# Swapping side chains in a minibinder against a Micrococcales kinase

The surface this binder covers lies at the C-terminal end of its target, a putative kinase from Micrococcales (possibly just one domain of it). It is an exposed β-strand, rich in acidic residues towards its tip. All structures and binding effects here are computed rather than measured, so they could be mistaken.

Target sequence: MSSVSPATPPVRVVLLCGPAGSGKSYLARAMAREGWVRLSIDELAWEQGLRHHPLPDERLARLNEELQDRLLATVARGDDVVVDASFWSRRRREDYRSLPYPRAVEVEVWYLRTPEPVLRTRIAARTNSGPDDVALTQDVLTGFLAGFEVPTPDEGRLRVIDADEG

Starting binder: MKEIEKIAEILIKEYGNDPTVDDYKKAFEKVLGRKAKYLIRVQVIDPDGKVEQTAVFYLDDGSYYKFVFLYDKNGKLLEKKNEKR

Here is the predicted structure of the unmutated complex.
């Protein structure tokens, strides 16, 4: 028996890429208001009561495995999904593109290209009021930026987002 | 010629196939004589080198100017669409 699904739009999977202060949380919340499921490794850790950082590598690996399981389940339901799971790393982006998705997907990396002065201003204004507002020193931010692996189109389709006030 | 077409012409002729955010702002200001409230520029880049550039200039009254340019891997303009709302 041959089974051919009717033309069903692929499930959209967005991998959010951008340094601390780039606006990922605001974009993800806006997408959630439009019906997207939001998955975040930091929120998963918070849900499990993990409050003391840095987490051991083994614990982070288990969190990532659980996040991937949730992503696959979300796609199985046919829900569009936005994911934030350490996508500053190229290897992590490639891993998520190659997951065994149970339905047709369209995976895109969305790179929020925020100018460094804007990042530093936003980070300086943080009040440590939640998982999306963790206080960072300017030196720690500098270290994160140095380790950031800017996405390139040879990884796959890339969406670069620039925003500027007039 | 409509103002929106004039802006598109400047973008294509004066700044080439990879204008910066500042180039978009300059073209807009040159034709309209004022600044937009906000600019969002989105580039969708395929692995084969095709690029779709979308720029949206928002005005204080909630209206906008939208430009879409599609370029092939060699930077040749394949398609353009302009919209004012």
């Amino acid at each position: 028996m041959s089974s051919v699904s009717p033309a069903t739009p692929p499930v959209r999977v967005v991998l959010l890429c951008g340094p601390a202060g780039s606006g990922k949380s605001y974009l993800a919340r806006a997408m959630a208001r439009e019906g997207w499921v939001r998955l975040s490794i930091d929120e998963l850790a918070w849900e499990q009561g993990l409050r003391h950082h840095p987490l051991p590598d083994e614990r982070l690996a288990r969190l990532n495995e659980e996040l991937q399981d949730r992503l696959l389940a979300t796609v199985a339901r046919g829900d569009d999904v936005v994911v934030d799971a350490s996508f500053w790393s190229r290897r992590r982006r490639e891993d998520y593109r190659s997951l065994p998705y149970p339905r047709a997907v369209e995976v895109e990396v969305w790179y929020l290209r925020t100018p460094e002065p804007v990042l530093r201003t936003r980070i300086a204004a943080r009040t440590n009021s939640g998982p999306d507002d963790v206080a960072l020193t300017q030196d720690v931010l500098t270290g994160f930026l140095a380790g950031f692996e800017v996405p390139t189109p040879d990884e796959g389709r890339l969406r670069v987002i620039d925003a500027d006030e007039g | 010629m409509k103002e929106i077409e004039k802006i598109a012409e400047i973008l294509i002729k004066e700044y080439g196939n990879d204008p910066t955010v500042d180039d978009y702002k300059k073209a807009f200001e040159k034709v309209l004589g004022r600044k937009a409230k906000y600019l969002i520029r989105v580039q969708v880049i395929d692995p084969d080198g095709k690029v779709e550039q979308t720029a949206v200039f928002y005005l204080d009254d909630g209206s906008y100017y939208k430009f879409v340019f599609l370029y092939d891997k060699n930077g040749k303009l394949l398609e353009k669409k302009n919209e004012k709302r």

The 85-residue binder lays its first strand alongside the target's, pairing backbone to backbone, while its second helix reaches the acidic tip. Every swap is in the binder, and every residue mentioned with a number above 100 is the target's. Each design changes one residue of the running best, initially the starting binder, and is compared with it.

## 1. Pro47Phe

Pro47, in the loop after the binder's first strand, rests against the target's Gly156. Which way does predicted binding move with Pro47Phe?

Sharply downward. The binder can no longer be placed on the target with confidence. Proline restricts the backbone, and a bulky, rigid aromatic ring may be a poor substitute in this loop.

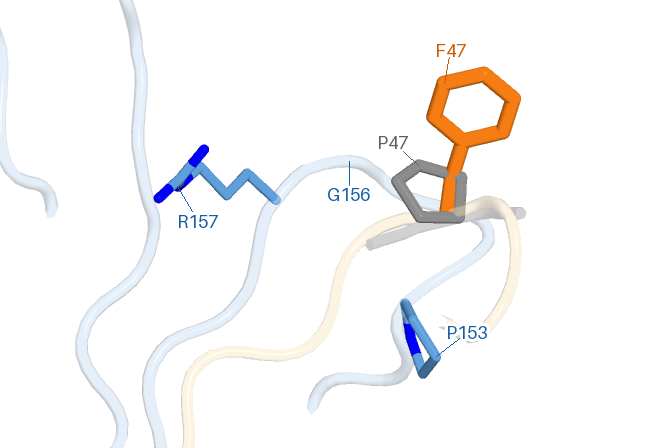
Pro47Phe beside the target's Pro153, Gly156 and Arg157, with the old side chain gray, the new one orange and target residues blue. Each close-up shows one of several predicted models, with close polar atoms joined by dashes; the text follows the consensus of the predictions, so the two can differ.

## 2. Pro47Glu

This design replaces the same proline, which touches Gly156, with an acid. Does Pro47Glu raise predicted binding?

It doesn't; it lowers it. Glutamate still touches Gly156, but the binder's neighbouring Asp46 loses its salt bridge to the target's Arg157. The loop may shift without gaining anything in return.

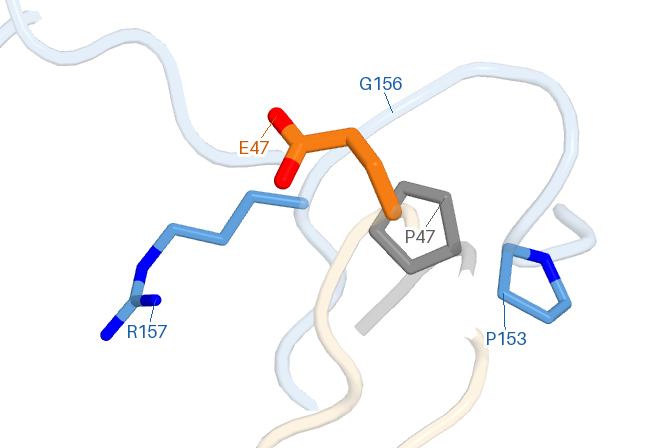
Pro47Glu with the target's Pro153, Gly156 and Arg157.

## 3. Glu29Ile

Glu29 sits in the binder's second helix and has no lasting contact with the target. Is complex formation predicted to be favoured or disfavoured by Glu29Ile?

Favoured, and this design becomes the running best. Isoleucine stays off the target too, but the binder's Lys25, one helical turn away, gains a hydrogen bond to the backbone of Glu165. Removing a nearby acid may free that lysine to face the target.

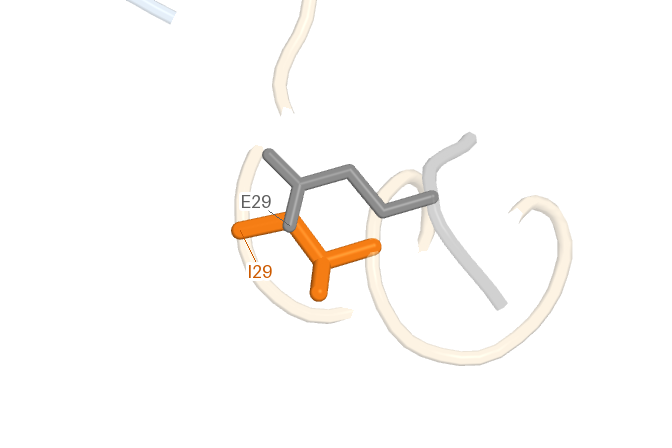
Glu29Ile, with no target residue close enough to be drawn.

## 4. Pro47Arg

In the running best, Pro47 touches the target's Gly156 and Arg157. Is the Pro47Arg variant expected to lose affinity?

No, predicted affinity is about preserved, and the running best stands. Arginine hydrogen-bonds to the backbone of Asp154 and Glu155, while the Asp46 salt bridge to Arg157 disappears. The new bonds plausibly offset that loss.

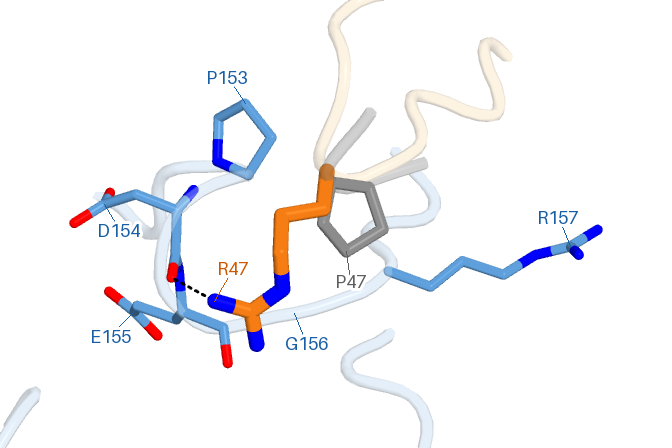
Pro47Arg with the target's stretch from Pro153 to Arg157.

## 5. Val44Ile

Val44, on the binder's pairing strand, lies against the target's Arg157 and Arg159. Does Val44Ile make a better or a worse binder in the predictions?

Neither; it stays comparable, and valine is kept. Isoleucine meets the same arginines. Elsewhere, the binder's Ile40 gains contact with Ala163 and Pro47 loses touch with Arg157. Both valine and isoleucine are β-branched and suit a strand, so the extra carbon probably adds little.

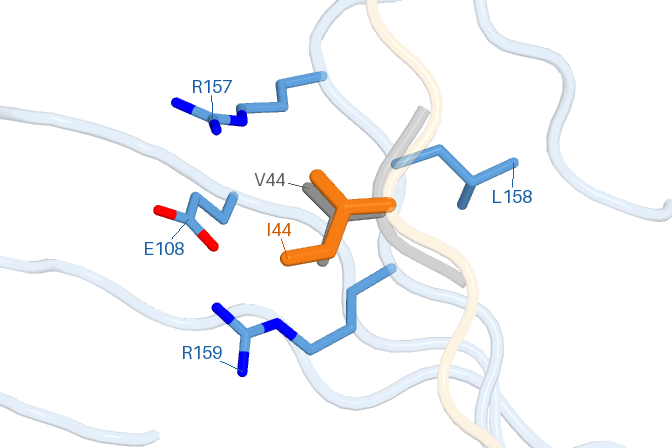
Val44Ile with the target's Glu108, Arg157, Leu158 and Arg159.

## 6. Lys25Arg

From the second helix, Lys25 forms a salt bridge with the target's Asp164, hydrogen-bonds to the backbone of Glu165 and touches Gly166. In which direction does modelled binding go with Lys25Arg?

Downward. Arginine keeps all these interactions, so the contacts don't explain the drop. Its broad, flat head may fit the end of the target's chain less comfortably than lysine's compact amine.

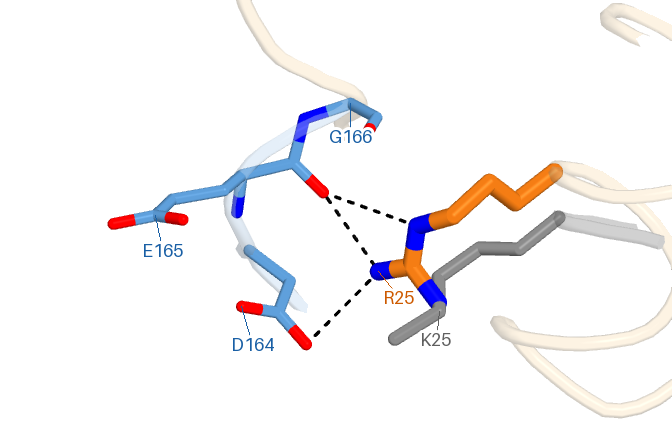
Lys25Arg with the target's Asp164, Glu165 and Gly166.

## 7. Ile45Leu

Ile45, near the end of the pairing strand, touches the target's Pro153 and shares a backbone hydrogen bond with Leu158. Is Ile45Leu predicted to raise binding?

It is, and the swap joins Glu29Ile in the running best. Leucine keeps both interactions and also nestles against Leu158. Branching farther from the backbone probably lets it fill this hydrophobic patch better. Ile40 gains Ala163 and Pro47 leaves Arg157, but those shifts also accompany the neutral Val44Ile.

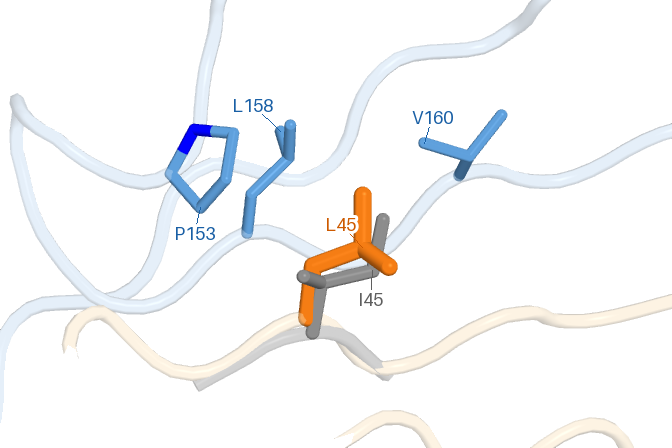
Ile45Leu with the target's Pro153, Leu158 and Val160.

## 8. Leu70Tyr

Leu70 is on the binder's third strand and does not consistently touch the target. Do the predictions favour or disfavour complex formation with Leu70Tyr?

Neither; formation is essentially unaffected, and leucine stays. Tyrosine also remains clear of the target, which probably leaves its ring and hydroxyl nothing to contribute.

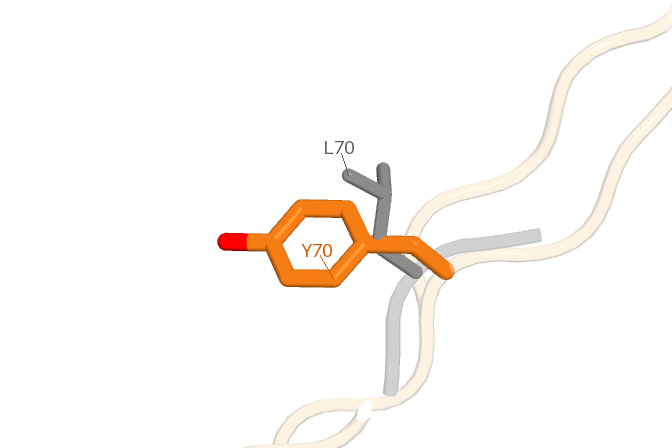
Leu70Tyr, with no target residue near enough to appear.

## 9. Pro47Ser

Here the loop proline, resting on the target's Gly156, gives way to a small polar residue. Does the Pro47Ser variant lose predicted affinity?

Yes, it does. Serine only grazes Pro153, and far along the interface the binder's Val21 slips off Asp164. A more flexible loop, without the Gly156 contact, may hold the strand less securely.

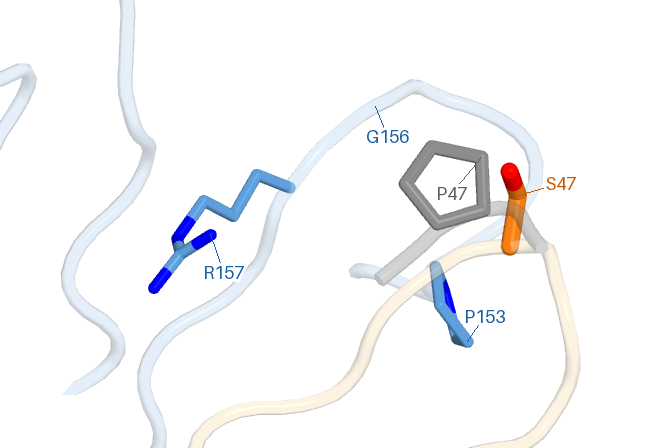
Pro47Ser with the target's Pro153, Gly156 and Arg157.

## 10. Arg41Thr

Arg41, midway along the pairing strand, binds the target's Asp162 through a backbone hydrogen bond and a salt bridge, but sits near the positive Arg113. Should we expect a better or a worse binder from Arg41Thr?

A worse one, by prediction. Threonine keeps the backbone bond and adds a hydrogen bond to Asp162 in place of the salt bridge, while Ile40 loses Ala163. The charge pair seems worth more than relief from Arg113.

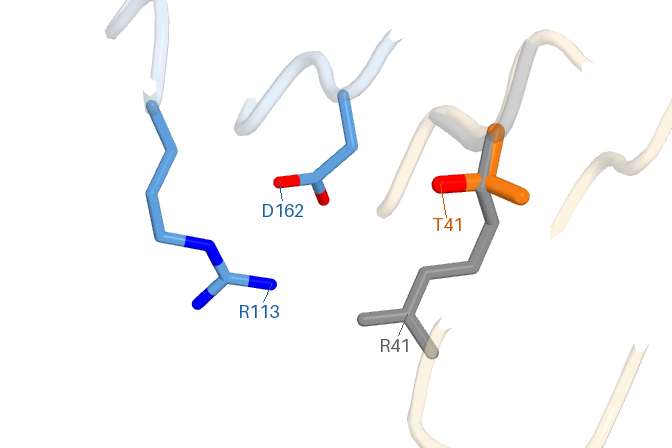
Arg41Thr with the target's Arg113 and Asp162.

## 11. Gln43Met

Gln43 pairs with the target's Val160 through a backbone hydrogen bond. Where does computed binding move with Gln43Met?

Nowhere; it stays about flat, and glutamine remains. Methionine preserves the bond and adds side-chain contact with Val160. This position apparently does most of its work through the backbone.

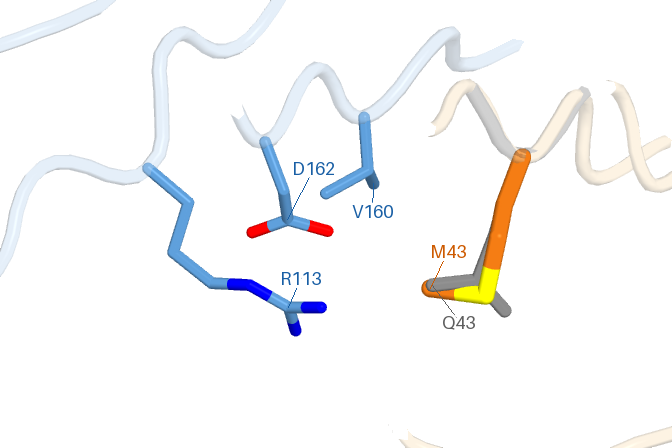
Gln43Met with the target's Arg113, Val160 and Asp162.

## 12. Lys25Leu

Lys25 engages the target's Asp164, Glu165 and Gly166, and this swap removes its charge. Does Lys25Leu raise binding in the model?

It doesn't; it lowers it greatly. Leucine merely leans on Asp164, with neither the salt bridge nor the hydrogen bond, and Ile40 loses Ala163. This acidic tip seems to need a positive partner, although the arginine result suggests that shape matters too.

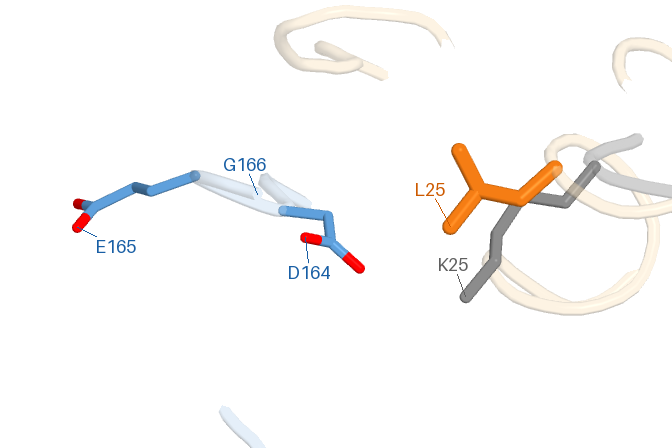
Lys25Leu with the target's Asp164, Glu165 and Gly166.

## 13. Tyr38Trp

Tyr38, early in the pairing strand, only brushes the target's Asp164, Glu165 and Gly166 in the running best. Is the modelled complex favoured or disfavoured by Tyr38Trp?

Neither, so tyrosine stays. Tryptophan sits more firmly against Asp164 and Glu165, while Val21 loses contact with Asp164. More aromatic surface probably earns little against such polar residues.

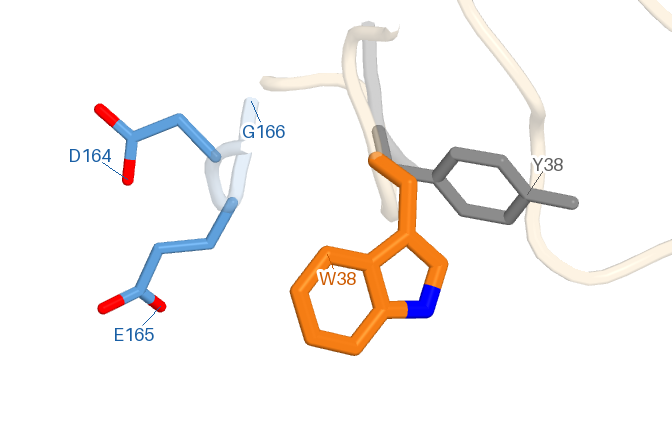
Tyr38Trp with the target's Asp164, Glu165 and Gly166.

## 14. Val42Tyr

Val42, in the middle of the pairing strand, lies against the target's Arg159. Does Val42Tyr cost the binder predicted affinity?

Yes, a great deal. Tyrosine touches both Arg159 and Ile161, and the binder's Gln43 gains contact with Val160, though Ile40 leaves Ala163. These contacts hardly account for so large a fall. The ring may be too big to let the strands settle together.

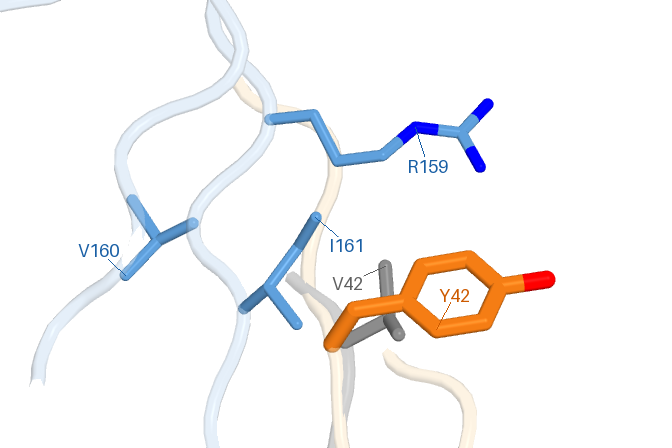
Val42Tyr with the target's Arg159, Val160 and Ile161.

## 15. Leu39Lys

Leu39, on the pairing strand, shares a backbone hydrogen bond with the target's Asp164. Is Leu39Lys predicted to give a better or a worse binder?

A far worse binder. Lysine finds no stable partner on the target, and the backbone bond is gone. Val21 comes away from Asp162 and Asp164, Tyr38 settles against Asp164, and the binder's Asp22 now neighbours Glu165 instead of Asp164. Leucine may support the local fold that presents strand and helix together.

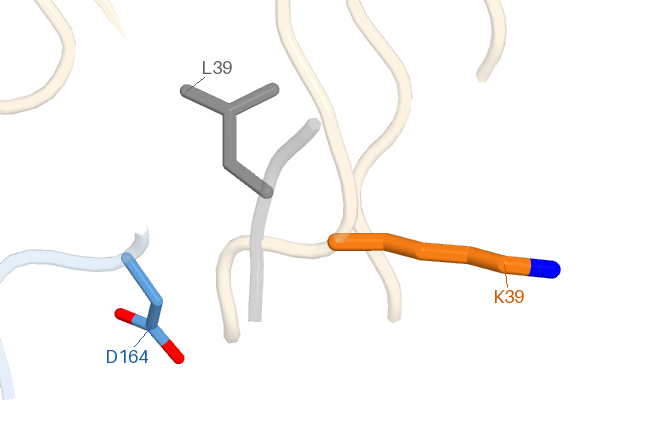
Leu39Lys with the target's Asp164.

## 16. Val21Arg

Val21, in the second helix, sits against the target's Asp162 and Asp164. Which way is binding predicted to shift with Val21Arg?

Downward. Arginine forms a salt bridge with Asp164 but gives up the contact with Asp162, and Ile40 loses Ala163. The binder's Lys25 already pairs with Asp164, so another charge may not repay the loss of valine's compact fit.

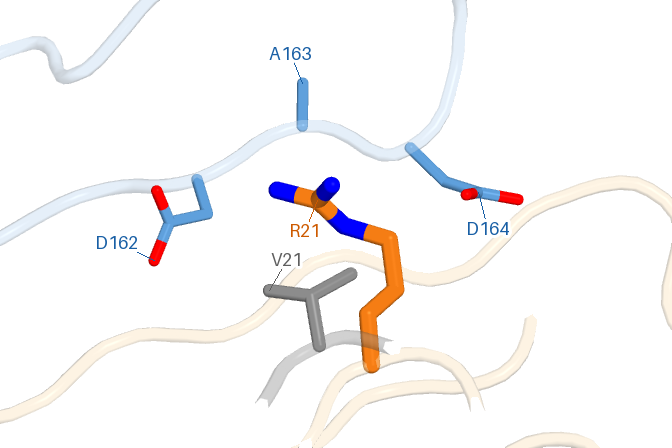
Val21Arg with the target's Asp162, Ala163 and Asp164.

## 17. Ile40Glu

Ile40, on the pairing strand, rests against the target's Ala163 in the running best. Does Ile40Glu improve computed binding?

It doesn't; it weakens it. Glutamate makes no lasting contact with the target, and Val21 loses Asp164. An acid is probably a poor match for alanine's methyl group, especially between the target's Asp162 and Asp164.

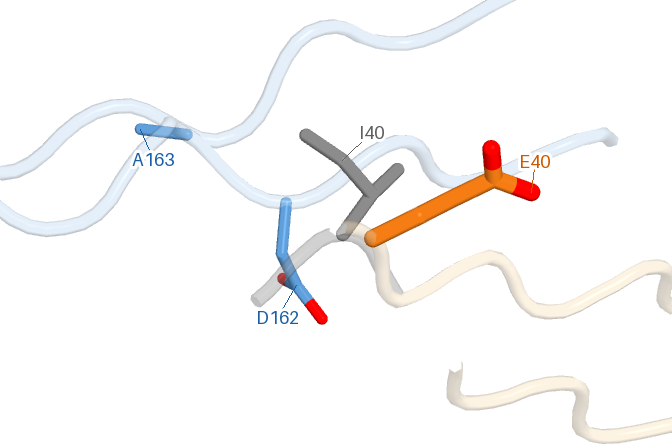
Ile40Glu with the target's Asp162 and Ala163.

## 18. Pro47Leu

This swap puts a flexible hydrophobic side chain where Pro47 meets the target's Gly156. Is complex formation expected to be favoured or disfavoured by Pro47Leu?

Disfavoured, in the predictions. Leucine touches Asp154 as well as Gly156, but Val21 loses Asp164. Extra contact apparently cannot replace proline's hold on the loop, and leucine cannot make arginine's compensating hydrogen bonds.

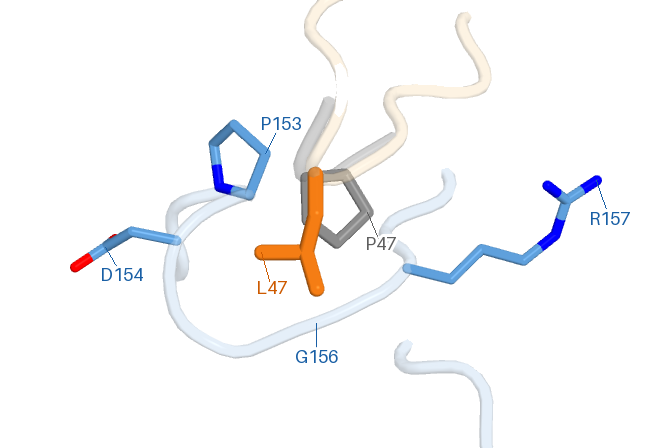
Pro47Leu with the target's Pro153, Asp154, Gly156 and Arg157.

## The best design

The overall best is design 7, carrying Glu29Ile and Ile45Leu. It is predicted to bind far better than the starting binder, and its interface is modelled with confidence.

Final binder: MKEIEKIAEILIKEYGNDPTVDDYKKAFIKVLGRKAKYLIRVQVLDPDGKVEQTAVFYLDDGSYYKFVFLYDKNGKLLEKKNEKR

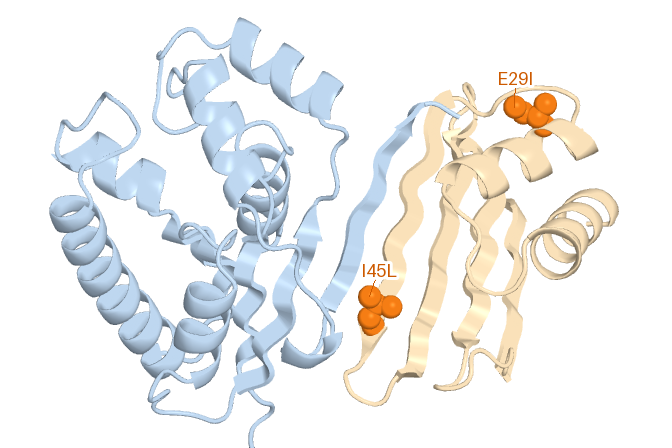
The whole final complex, with the target pale blue, the binder pale orange and the side chains that differ from the start as orange spheres.

## What this target wants from a binder

The predictions favour a paired strand, with binder positions 39, 41, 43 and 45 hydrogen-bonding to the backbone of the target's Asp164, Asp162, Val160 and Leu158. Along it they prefer leucine at 39, hydrophobic isoleucine at 40, arginine at 41 for Asp162, compact valine at 42, and leucine at 45 against Pro153 and Leu158. Positions 38, 43 and 44 tolerate the swaps tried, as does 70, away from the interface.

In the helix, they favour small, nonpolar valine at 21, lysine specifically at 25 for the target's acidic tip, and isoleucine over glutamate at 29. In the loop, Asp46 pairs with the target's Arg157, and proline suits 47, where only arginine matches it among the replacements tried.

The predictions argue against aromatic bulk at 42 or 47, new charges at 21, 39 or 40, and removing the positive charges at 25 or 41. They favour side chains that fit without disturbing the strand pairing over ones that simply touch more of the target.